User: The target is an S1 motif domain-containing protein from Actinomycetes.

Target sequence: MSWTEFENTHTVGDIIEGVVAGTVPFGSWVEYLGVTGLVYQRQLPVGTTVSVRITNIDQDRQRFSLQEL

Starting antibody Fv: VH: EVQLVESGGGLVQPGGSLRLSCAASGFTIRDYIIHWVRQAPGQGLEWVAYITPFNGGASYADSVKGRFTISADTSKNTAYLQMNSLRAEDTAVYYCARTDPGSISFSFQPVLDYWGQGTLVTVSS VL: DIQMTQSPSSLSASVGDRVTITCRASQSISNDLAWYQQKPGKAPKLLIYSTSTLQSGVPSRFSGSRSGTDFTLTISSLQPEDFATYYCQQTGFPTGEITFGQGTKVEIK

Modelled complex:
């Protein structure tokens, strides 16, 4: 999924299912159809599928913020 | 008022150990990211490590991995840097600094908005 | 690791001069760059984050900009209190590791 397609089909508050691609100390990177988001403050098991809510969309960085359900 | 006060610096022989403290006031460290940044005499800034005290997550520069451990005691509002197997190139002023959680949650950019005054570590025979 | 290369390493300038300092990232870092000022014997002070956003209390004579992986700090009219060393800093996406440039010393001519 391109970033443009993501922006046109999603908004803050949407619930998506993504795969944990990696972690940093301040959170976990989640891949959703080739687009990357951050779950802040959670170190989730890499390779797992998680249900998350979109909390912010950053056009300039082409990244989005997530909250685990 | 936000303050960070480093302590525990001093003279130590190569191979020795030292523990630095970063006492915070004016904010609760649990809600922030706490960094150590060092500066060797006449040199630039080198990031050393950071910790997220709410979950204990930590990251280290390659130059210190396996030798240094960052930790936090939220009940004392204090972060620590345990430095083992010290080398001459570890000689520096060590600063602690913080990152506001808002800058991470919206911008994914850990910036260091407040710094302590530093503590000098000298590793010399 | 992402390398940050600052230029120049030092410069001499007079009060009122326009000063430009550059920082180049070894790969794309989006807008994830900050600038710090450090005076001798003092801790660094955050000036700019997210490439161009001024920290609260920082004078408007400071500005930041980006062209690709080249980032610029500009002081439009240098003041006596601006003689210091300046550092850029990036956060390594996706690792979260932090890298500083080597610094640029701004001295009185």
């Amino acid at each position: 999924m391109s970033w443009t397609e993501f922006e046109n089909t999603h908004t803050v508050g949407d619930i998506i299912e993504g795969v944990v691609a990696g972690t940093v100390p301040f959170g976990s990177w989640v891949e959703y159809l080739g687009v990357t988001g951050l779950v802040y403050q959670r170190q989730l098991p890499v390779g797992t599928t998680v249900s998350v809510r979109i909390t912010n969309i950053d056009q300039d960085r082409q990244r989005f913020s997530l909250q685990e359900l | 008022e936000v303050q960070l006060v480093e302590s525990g610096g001093g003279l130590v022989q190569p191979g020795g150990s030292l523990r630095l403290s970063c006492a915070a006031s004016g904010f609760t460290i649990r809600d922030y990211i706490i960094h150590w940044v060092r500066q060797a005499p006449g040199q630039g800034l080198e990031w050393v490590a950071y910790i997220t005290p709410f979950n204990g997550g930590a990251s280290y520069a390659d130059s210190v991995k396996g030798r240094f451990t960052i930790s936090a005691d939220t009940s004392k509002n204090t972060a620590y840097l345990q430095m083992n197997s010290l080398r001459a190139e570890d000689t520096a002023v060590y600063y602690c600094a913080r990152t506001d959680p808002g800058s991470i949650s919206f911008s994914f950019q850990p910036v260091l908005d407040y710094w302590g005054q530093g503590t000098l570590v000298t590793v010399s025979s | 690791d992402i390398q940050m290369t600052q230029s120049p390493s030092s410069l001499s300038a007079s009060v009122g001069d326009r000063v430009t300092i550059t920082c180049r990232a070894s790969q794309s870092i989006s807008n994830d760059l900050a600038w710090y000022q450090q005076k001798p014997g003092k801790a660094p002070k955050l000036l700019i984050y997210s490439t161009s956003t001024l920290q609260s209390g920082v004078p408007s004579r400071f500005s930041g900009s980006r062209s690709g992986t080249d980032f610029t700090l500009t002081i439009s009219s240098l003041q006596p209190e601006d003689f210091a060393t300046y550092y850029c800093q990036q956060t390594g996406f996706p690792t979260g590791e932090i890298t500083f440039g080597q610094g640029t010393k701004v001295e009185i001519k």

Advisor: All structures and binding effects here come from a prediction model, not from laboratory measurement.

User: Numbering runs sequentially along each chain, with H: for heavy, L: for light and no prefix for the target. H:P110 rests against F26, while L:N31 grazes D60 and R61. Verdict on H:P110H with L:N31L?

Advisor: Neutral, by prediction. H:H110 stays against F26 and L:L31 settles on D60. H:Q109 gains a hydrogen bond to R61, but H:S107 and L:P94 lose backbone bonds to the target, so the changes may cancel. The starting antibody remains the working design.

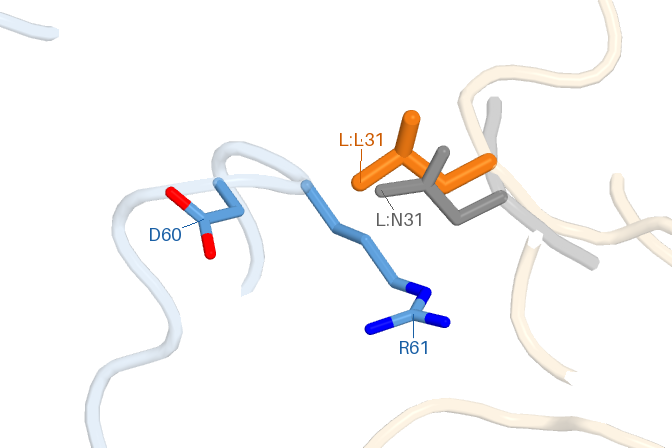
L:N31L beside D60 and R61, with the old side chain gray, the new one orange and target residues blue. Only one of the repeated predictions is pictured each time, with dashes for its possible hydrogen bonds; the description keeps to bonds found in a majority of the models.

User: In CDR-H3, H:S105 bonds through its backbone to S65, H:F108 lies against L38, R63, F64 and S65, and H:Q109 skims R61. Would the H:S105M, H:F108Q, H:Q109E mutant bind better or worse?

Advisor: Better, the model predicts, and it becomes the working design. H:M105 keeps the backbone bond and reaches Y40. H:Q108 fits against W29, L38 and R63, hydrogen-bonding to R63, S65 and the F64 backbone. H:E109 forms a salt bridge with R61. Polar partners probably suit this arginine-bearing patch, though no swap can be credited alone.

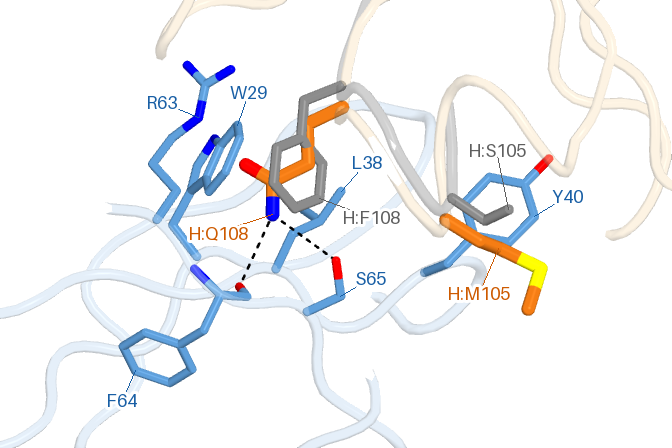
H:F108Q and H:S105M among W29, L38, Y40, R63, F64 and S65.

User: H:I104 touches F26 and Y40, and H:F106 meets N56 through packing and a backbone bond. Are H:I104V and H:F106R likely to hurt?

Advisor: No, predicted binding stays about the same, and neither is kept. H:V104 reaches both rings, while H:R106 loses the packing but retains the bond, which plausibly depends little on the side chain.

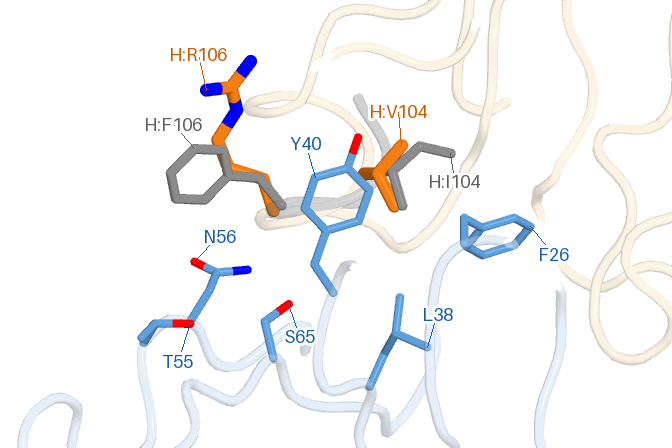
H:I104V and H:F106R near F26, Y40 and N56.

User: H:Q108 bonds to R63, F64 and S65, L:D32 pairs with R61 and R63, and L:F93 leans on W29 and R63. Is H:Q108Y with L:D32E and L:F93G an upgrade?

Advisor: No, a predicted downgrade, so the working design stands. The model cannot place this mutant reliably, leaving its contacts unknown. All three swaps alter partners of R63, which may disrupt that patch.

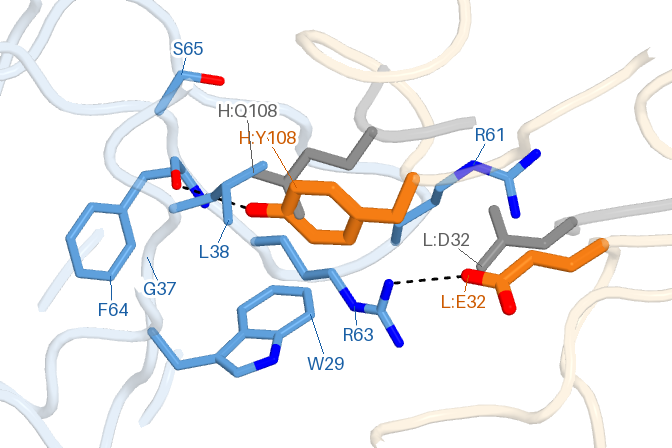
H:Q108Y and L:D32E with W29, L38, R61 and R63 to S65.

User: H:T52 touches P25 and F26 and hydrogen-bonds to the P25 backbone, while L:D32 bridges to R61 and R63. Verdict on H:T52F with L:D32I?

Advisor: Neutral in the model, and not carried forward. H:F52 loses the bond but spreads across P25, F26, Y40 and Q41, while L:I32 merely rests on R61. Broader packing may offset the lost polar interactions.

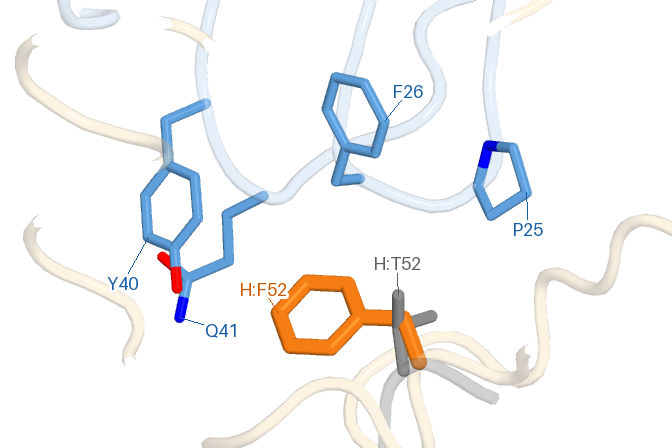
H:T52F beside P25, F26, Y40 and Q41.

User: H:I33 sits against F26, and H:F106 holds N56. Would H:I33V with H:F106P bind better or worse than the working design?

Advisor: Worse, as computed, so both are dropped. No dependable binding arrangement emerges. Proline lacks an amide hydrogen and restricts the backbone, which could spoil the N56 bond; the shorter valine might also cover F26 less well.

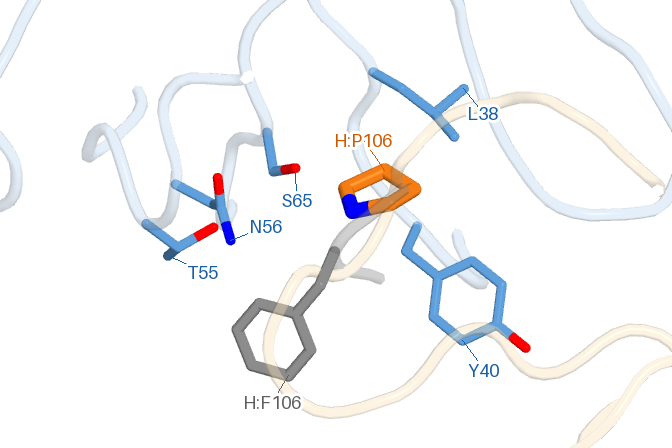
H:F106P near T55, N56 and S65.

User: Neither H:R30 nor H:P110 touches the target consistently in the working design. Are H:R30K and H:P110H likely to hurt?

Advisor: No, they are predicted to help, and both join the working design. The H:K30 backbone bonds to Q41, H:H110 meets F26, and H:N55 gains a bond to the Q41 backbone. These additions may explain the gain, but H:P110H was earlier part of a neutral pair, so context or the accompanying swap seems to matter.

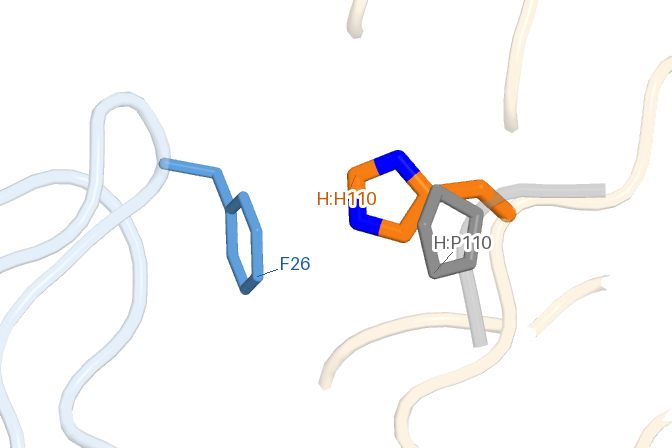
H:P110H next to F26.

User: H:K30 now bonds to Q41, and H:T52 bonds to P25 while touching F26. Is H:K30L with H:T52L an upgrade?

Advisor: No, more of a predicted sidegrade, and it is not adopted. Both bonds go, but H:L52 contacts F26, Y40 and Q41, and H:D31 picks up a bond to Q41, perhaps compensating.

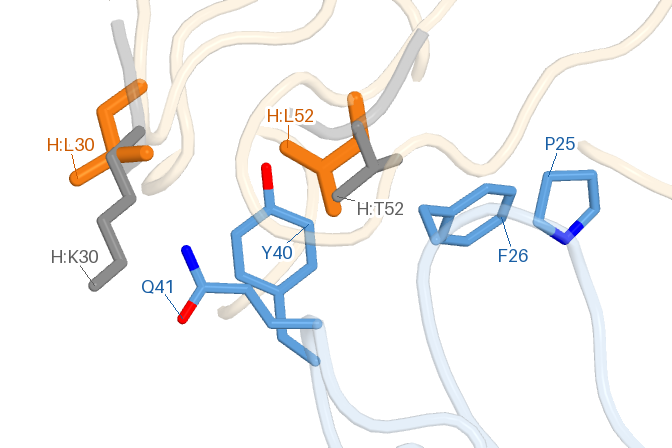
H:T52L and H:K30L around P25, F26, Y40 and Q41.

User: H:T52 therefore keeps its P25 and F26 contacts, and L:S50 hydrogen-bonds to R61. Verdict on H:T52H with L:S50Y?

Advisor: Strongly detrimental, by prediction, and discarded. The placement is too uncertain to read contacts. Since neutral mutants accommodate phenylalanine and leucine at H:52, size there is an unlikely explanation; histidine's polarity or tyrosine crowding R61 could be responsible.

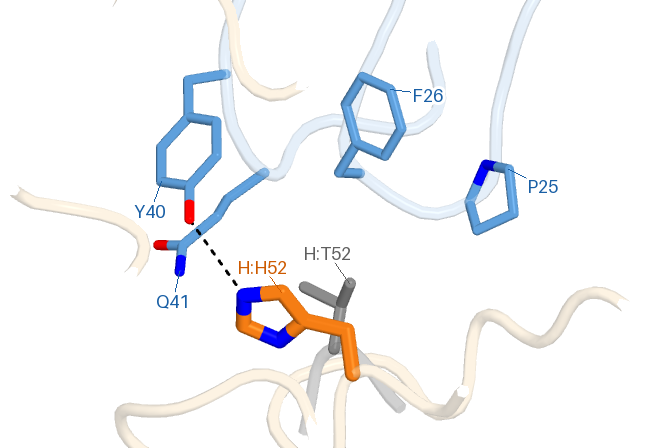
H:T52H with P25, F26, Y40 and Q41.

User: H:M105 touches Y40 and bonds to S65, and H:E109 pairs with R61. Would H:M105W with H:E109D bind better or worse?

Advisor: Far worse in the prediction, so neither stays. The model finds no convincing complex. Tryptophan may be too bulky beside Y40, and aspartate, despite keeping the charge, may fall short of R61.

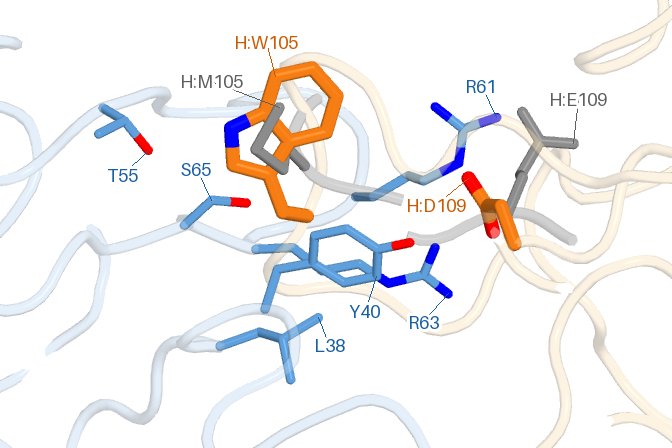
H:M105W and H:E109D overlaid on the working design's pose, near Y40, R61, R63 and S65.

User: H:N55 bonds to the P25 and Q41 backbones, while the backbones of H:F106 and H:S107 bond to N56 and R63 respectively. Are H:N55Q, H:F106M and H:S107D likely to hurt?

Advisor: Yes, they are expected to hurt badly, and none is kept. No reliable contacts are available to explain it. Glutamine's extra length might misalign the H:55 bonds, or the other swaps might reshape CDR-H3.

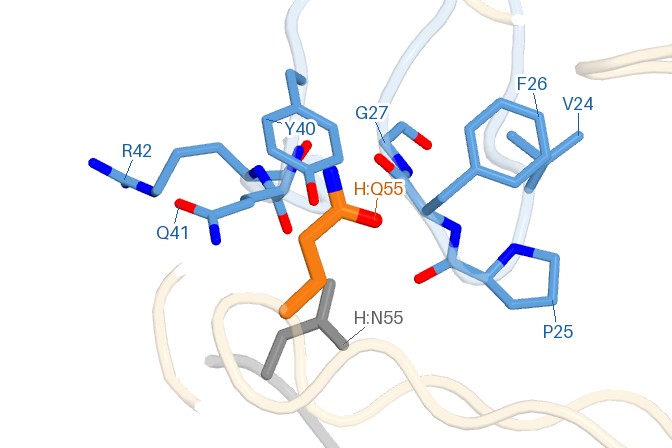
H:N55Q overlaid on the working design's pose, near P25, F26, Y40 and Q41.

User: H:G102 makes no lasting contact, and the L:N31 backbone bonds to R61. Is H:G102D with L:N31L an upgrade?

Advisor: Yes, a large predicted upgrade, and the new working design. L:L31 lies against D60, L:F93 moves from F26 to W29 and R63, and L:P94 meets W29. H:D102 still has no stable partner, and L:N31L was earlier in a neutral pair, so contacts do not fully explain the gain. Replacing flexible glycine may steady CDR-H3.

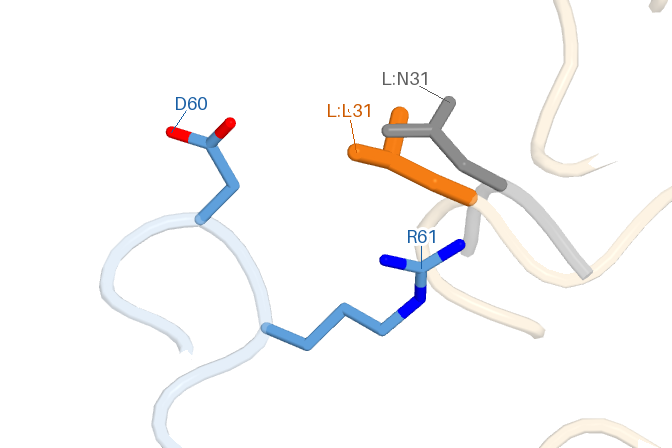
L:N31L alongside D60 and R61.

User: H:Y32 brushes Y40, L:S30 skims D60, R61 and R63, and L:L31 rests on D60. Verdict on H:Y32N, L:S30A and L:L31V?

Advisor: Heavily detrimental, as modelled, so the working design holds. L:A30 touches R61, L:V31 touches D60 and R61, and H:N32 has no regular contact. That hardly explains the drop; perhaps the aromatic ring at H:32 supports the neighbouring loops.

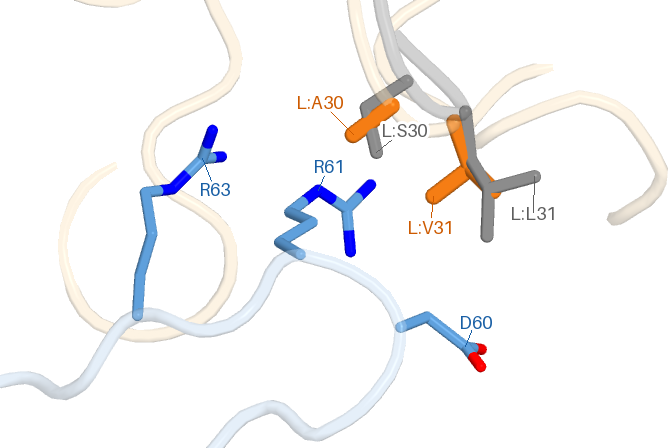
L:L31V and L:S30A beside D60, R61 and R63.

User: H:T52 bonds to P25 and touches F26, while L:S30 only skirts the target. Would H:T52R with L:S30E bind better or worse?

Advisor: Much worse, the model says, and both are dropped. L:E30 gains a salt bridge to R63 and H:R52 contacts F26 and Q41, but the P25 bond and H:D31's backbone bond to Y40 vanish. The neutral H:T52F mutant also loses those bonds, so a poorly placed new charge may be the cause.

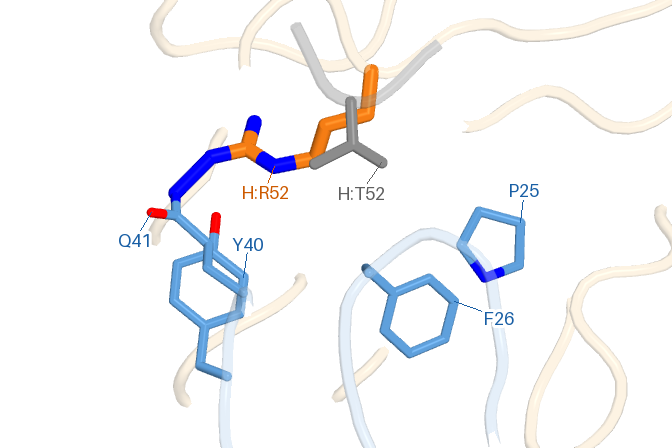
H:T52R among P25, F26, Y40 and Q41.

User: L:S50 bonds to R61, and L:G96 just reaches F26. Are L:S50L and L:G96F likely to hurt?

Advisor: Yes, predicted binding falls sharply, and neither is retained. L:L50 touches R61 without the bond, and L:F96 presses on F26 and W29. Although H:S107 gains bonds to R61, L:F93 loses W29, and heavy-chain bonds to Y40 and Q41 break. The added bulk may shift the whole fit.

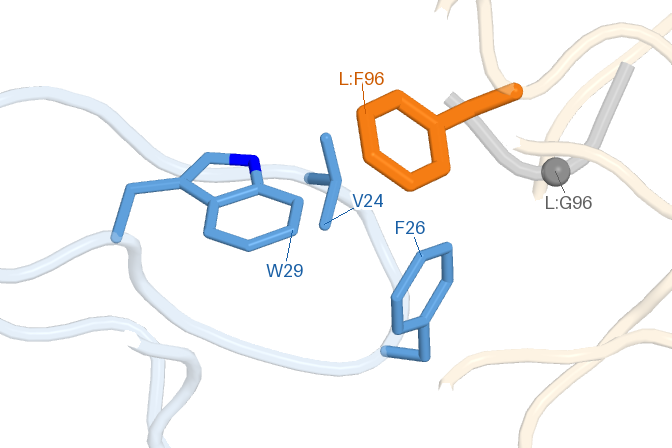
L:G96F near V24, F26 and W29.

User: H:Y32 grazes Y40, and H:F106 lies against N56 and bonds to it. Is H:Y32W with H:F106Y an upgrade?

Advisor: No, a computed sidegrade, leaving the working design unchanged. Both positions keep their contacts, and H:D31 adds a bond to Q41. Exchanging one aromatic for another probably preserves the local shape.

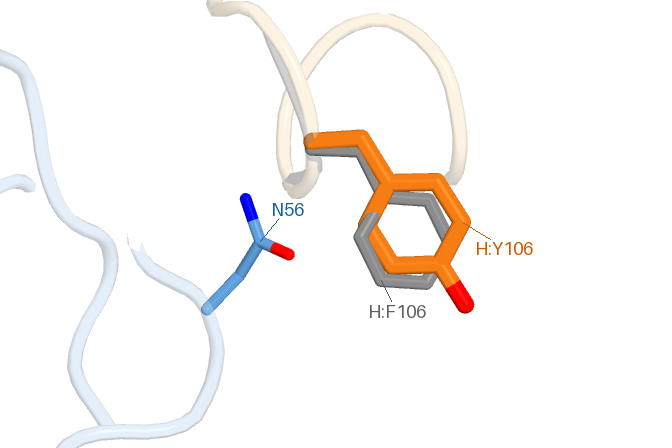
H:F106Y next to N56.

User: H:I104 covers F26 and Y40, and H:M105 touches Y40 and bonds to S65. Verdict on H:I104P with H:M105L?

Advisor: Severely detrimental in the prediction, and not kept. Neither new residue holds on to the target, and H:F106 loses N56 too. Proline may bend this stretch away, although leucine's share cannot be separated.

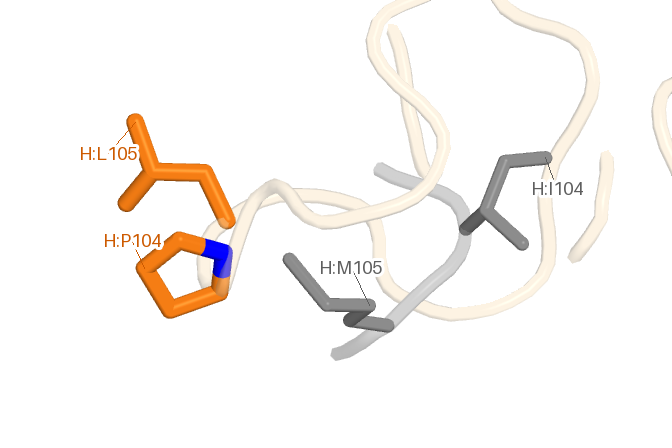
H:I104P and H:M105L, with the old binder overlaid on the new pose and no target residue near enough to draw.

User: H:S59 brushes P25, and L:F93 sits against W29 and R63. Would H:S59D with L:F93M bind better or worse?

Advisor: Worse, by prediction, so neither is adopted. H:D59 remains marginal, while L:M93 leaves W29 and R63 for F26. A flat ring probably suits tryptophan and arginine better, though the added charge could also contribute.

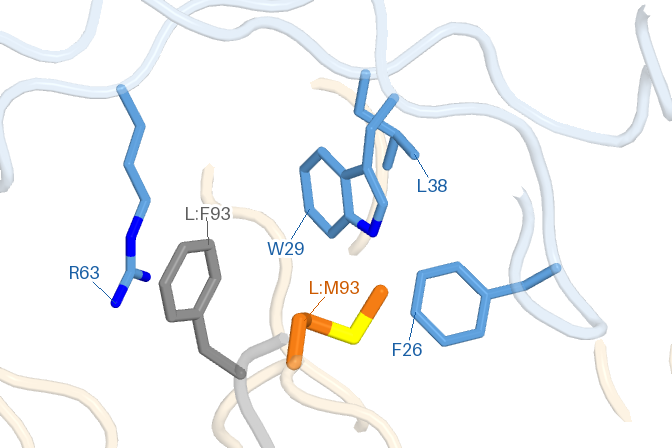
L:F93M with F26, W29, L38 and R63.

User: Which design comes out best, and what does this target want?

Advisor: The best carries H:R30K, H:G102D, H:S105M, H:F108Q, H:Q109E, H:P110H and L:N31L. It is predicted to bind far better than the start, with a confidently modelled interface.

Final sequences: VH: EVQLVESGGGLVQPGGSLRLSCAASGFTIKDYIIHWVRQAPGQGLEWVAYITPFNGGASYADSVKGRFTISADTSKNTAYLQMNSLRAEDTAVYYCARTDPDSIMFSQEHVLDYWGQGTLVTVSS VL: DIQMTQSPSSLSASVGDRVTITCRASQSISLDLAWYQQKPGKAPKLLIYSTSTLQSGVPSRFSGSRSGTDFTLTISSLQPEDFATYYCQQTGFPTGEITFGQGTKVEIK

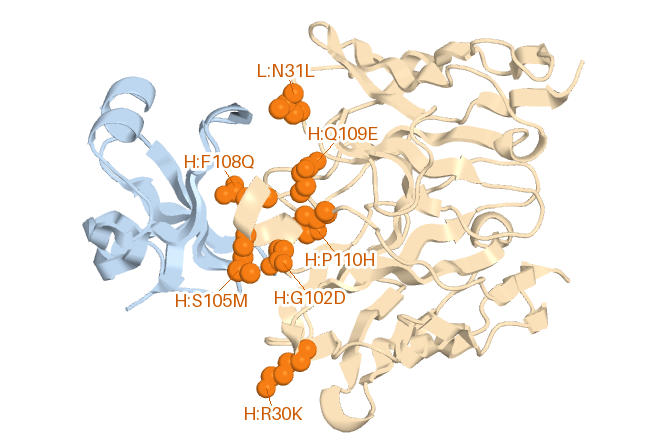
The final complex, with the target pale blue, the binder pale orange and side chains that differ from the start as orange spheres.

The predictions favor hydrophobic or aromatic cover over P25, F26 and Y40, supplied by H:I33, H:Y50, H:P101, H:I104, H:M105 and H:H110. Beside it, the short polar H:T52 and H:N55 bond to the target's backbone. The backbone of H:105 to H:107 bonds to S65, N56 and R63, and H:Q108 combines packing with a bond to F64.

Around R61 and R63, they favor acids at H:109 and L:32, a small hydrogen-bonding residue at L:50, and an aromatic at L:93 that also meets W29. H:D102 and L:L31 are favored as a pair. Because every mutant combines swaps, these individual preferences remain inferences.

Neutral mutants suggest room for valine at H:104, arginine or tyrosine at H:106, and larger hydrophobics at H:52; one even forgoes the acid at L:32. The predictions argue against proline at H:104 or H:106, histidine or arginine at H:52, added bulk at H:105, L:50 or L:96, and removing the rings at H:32 or L:93.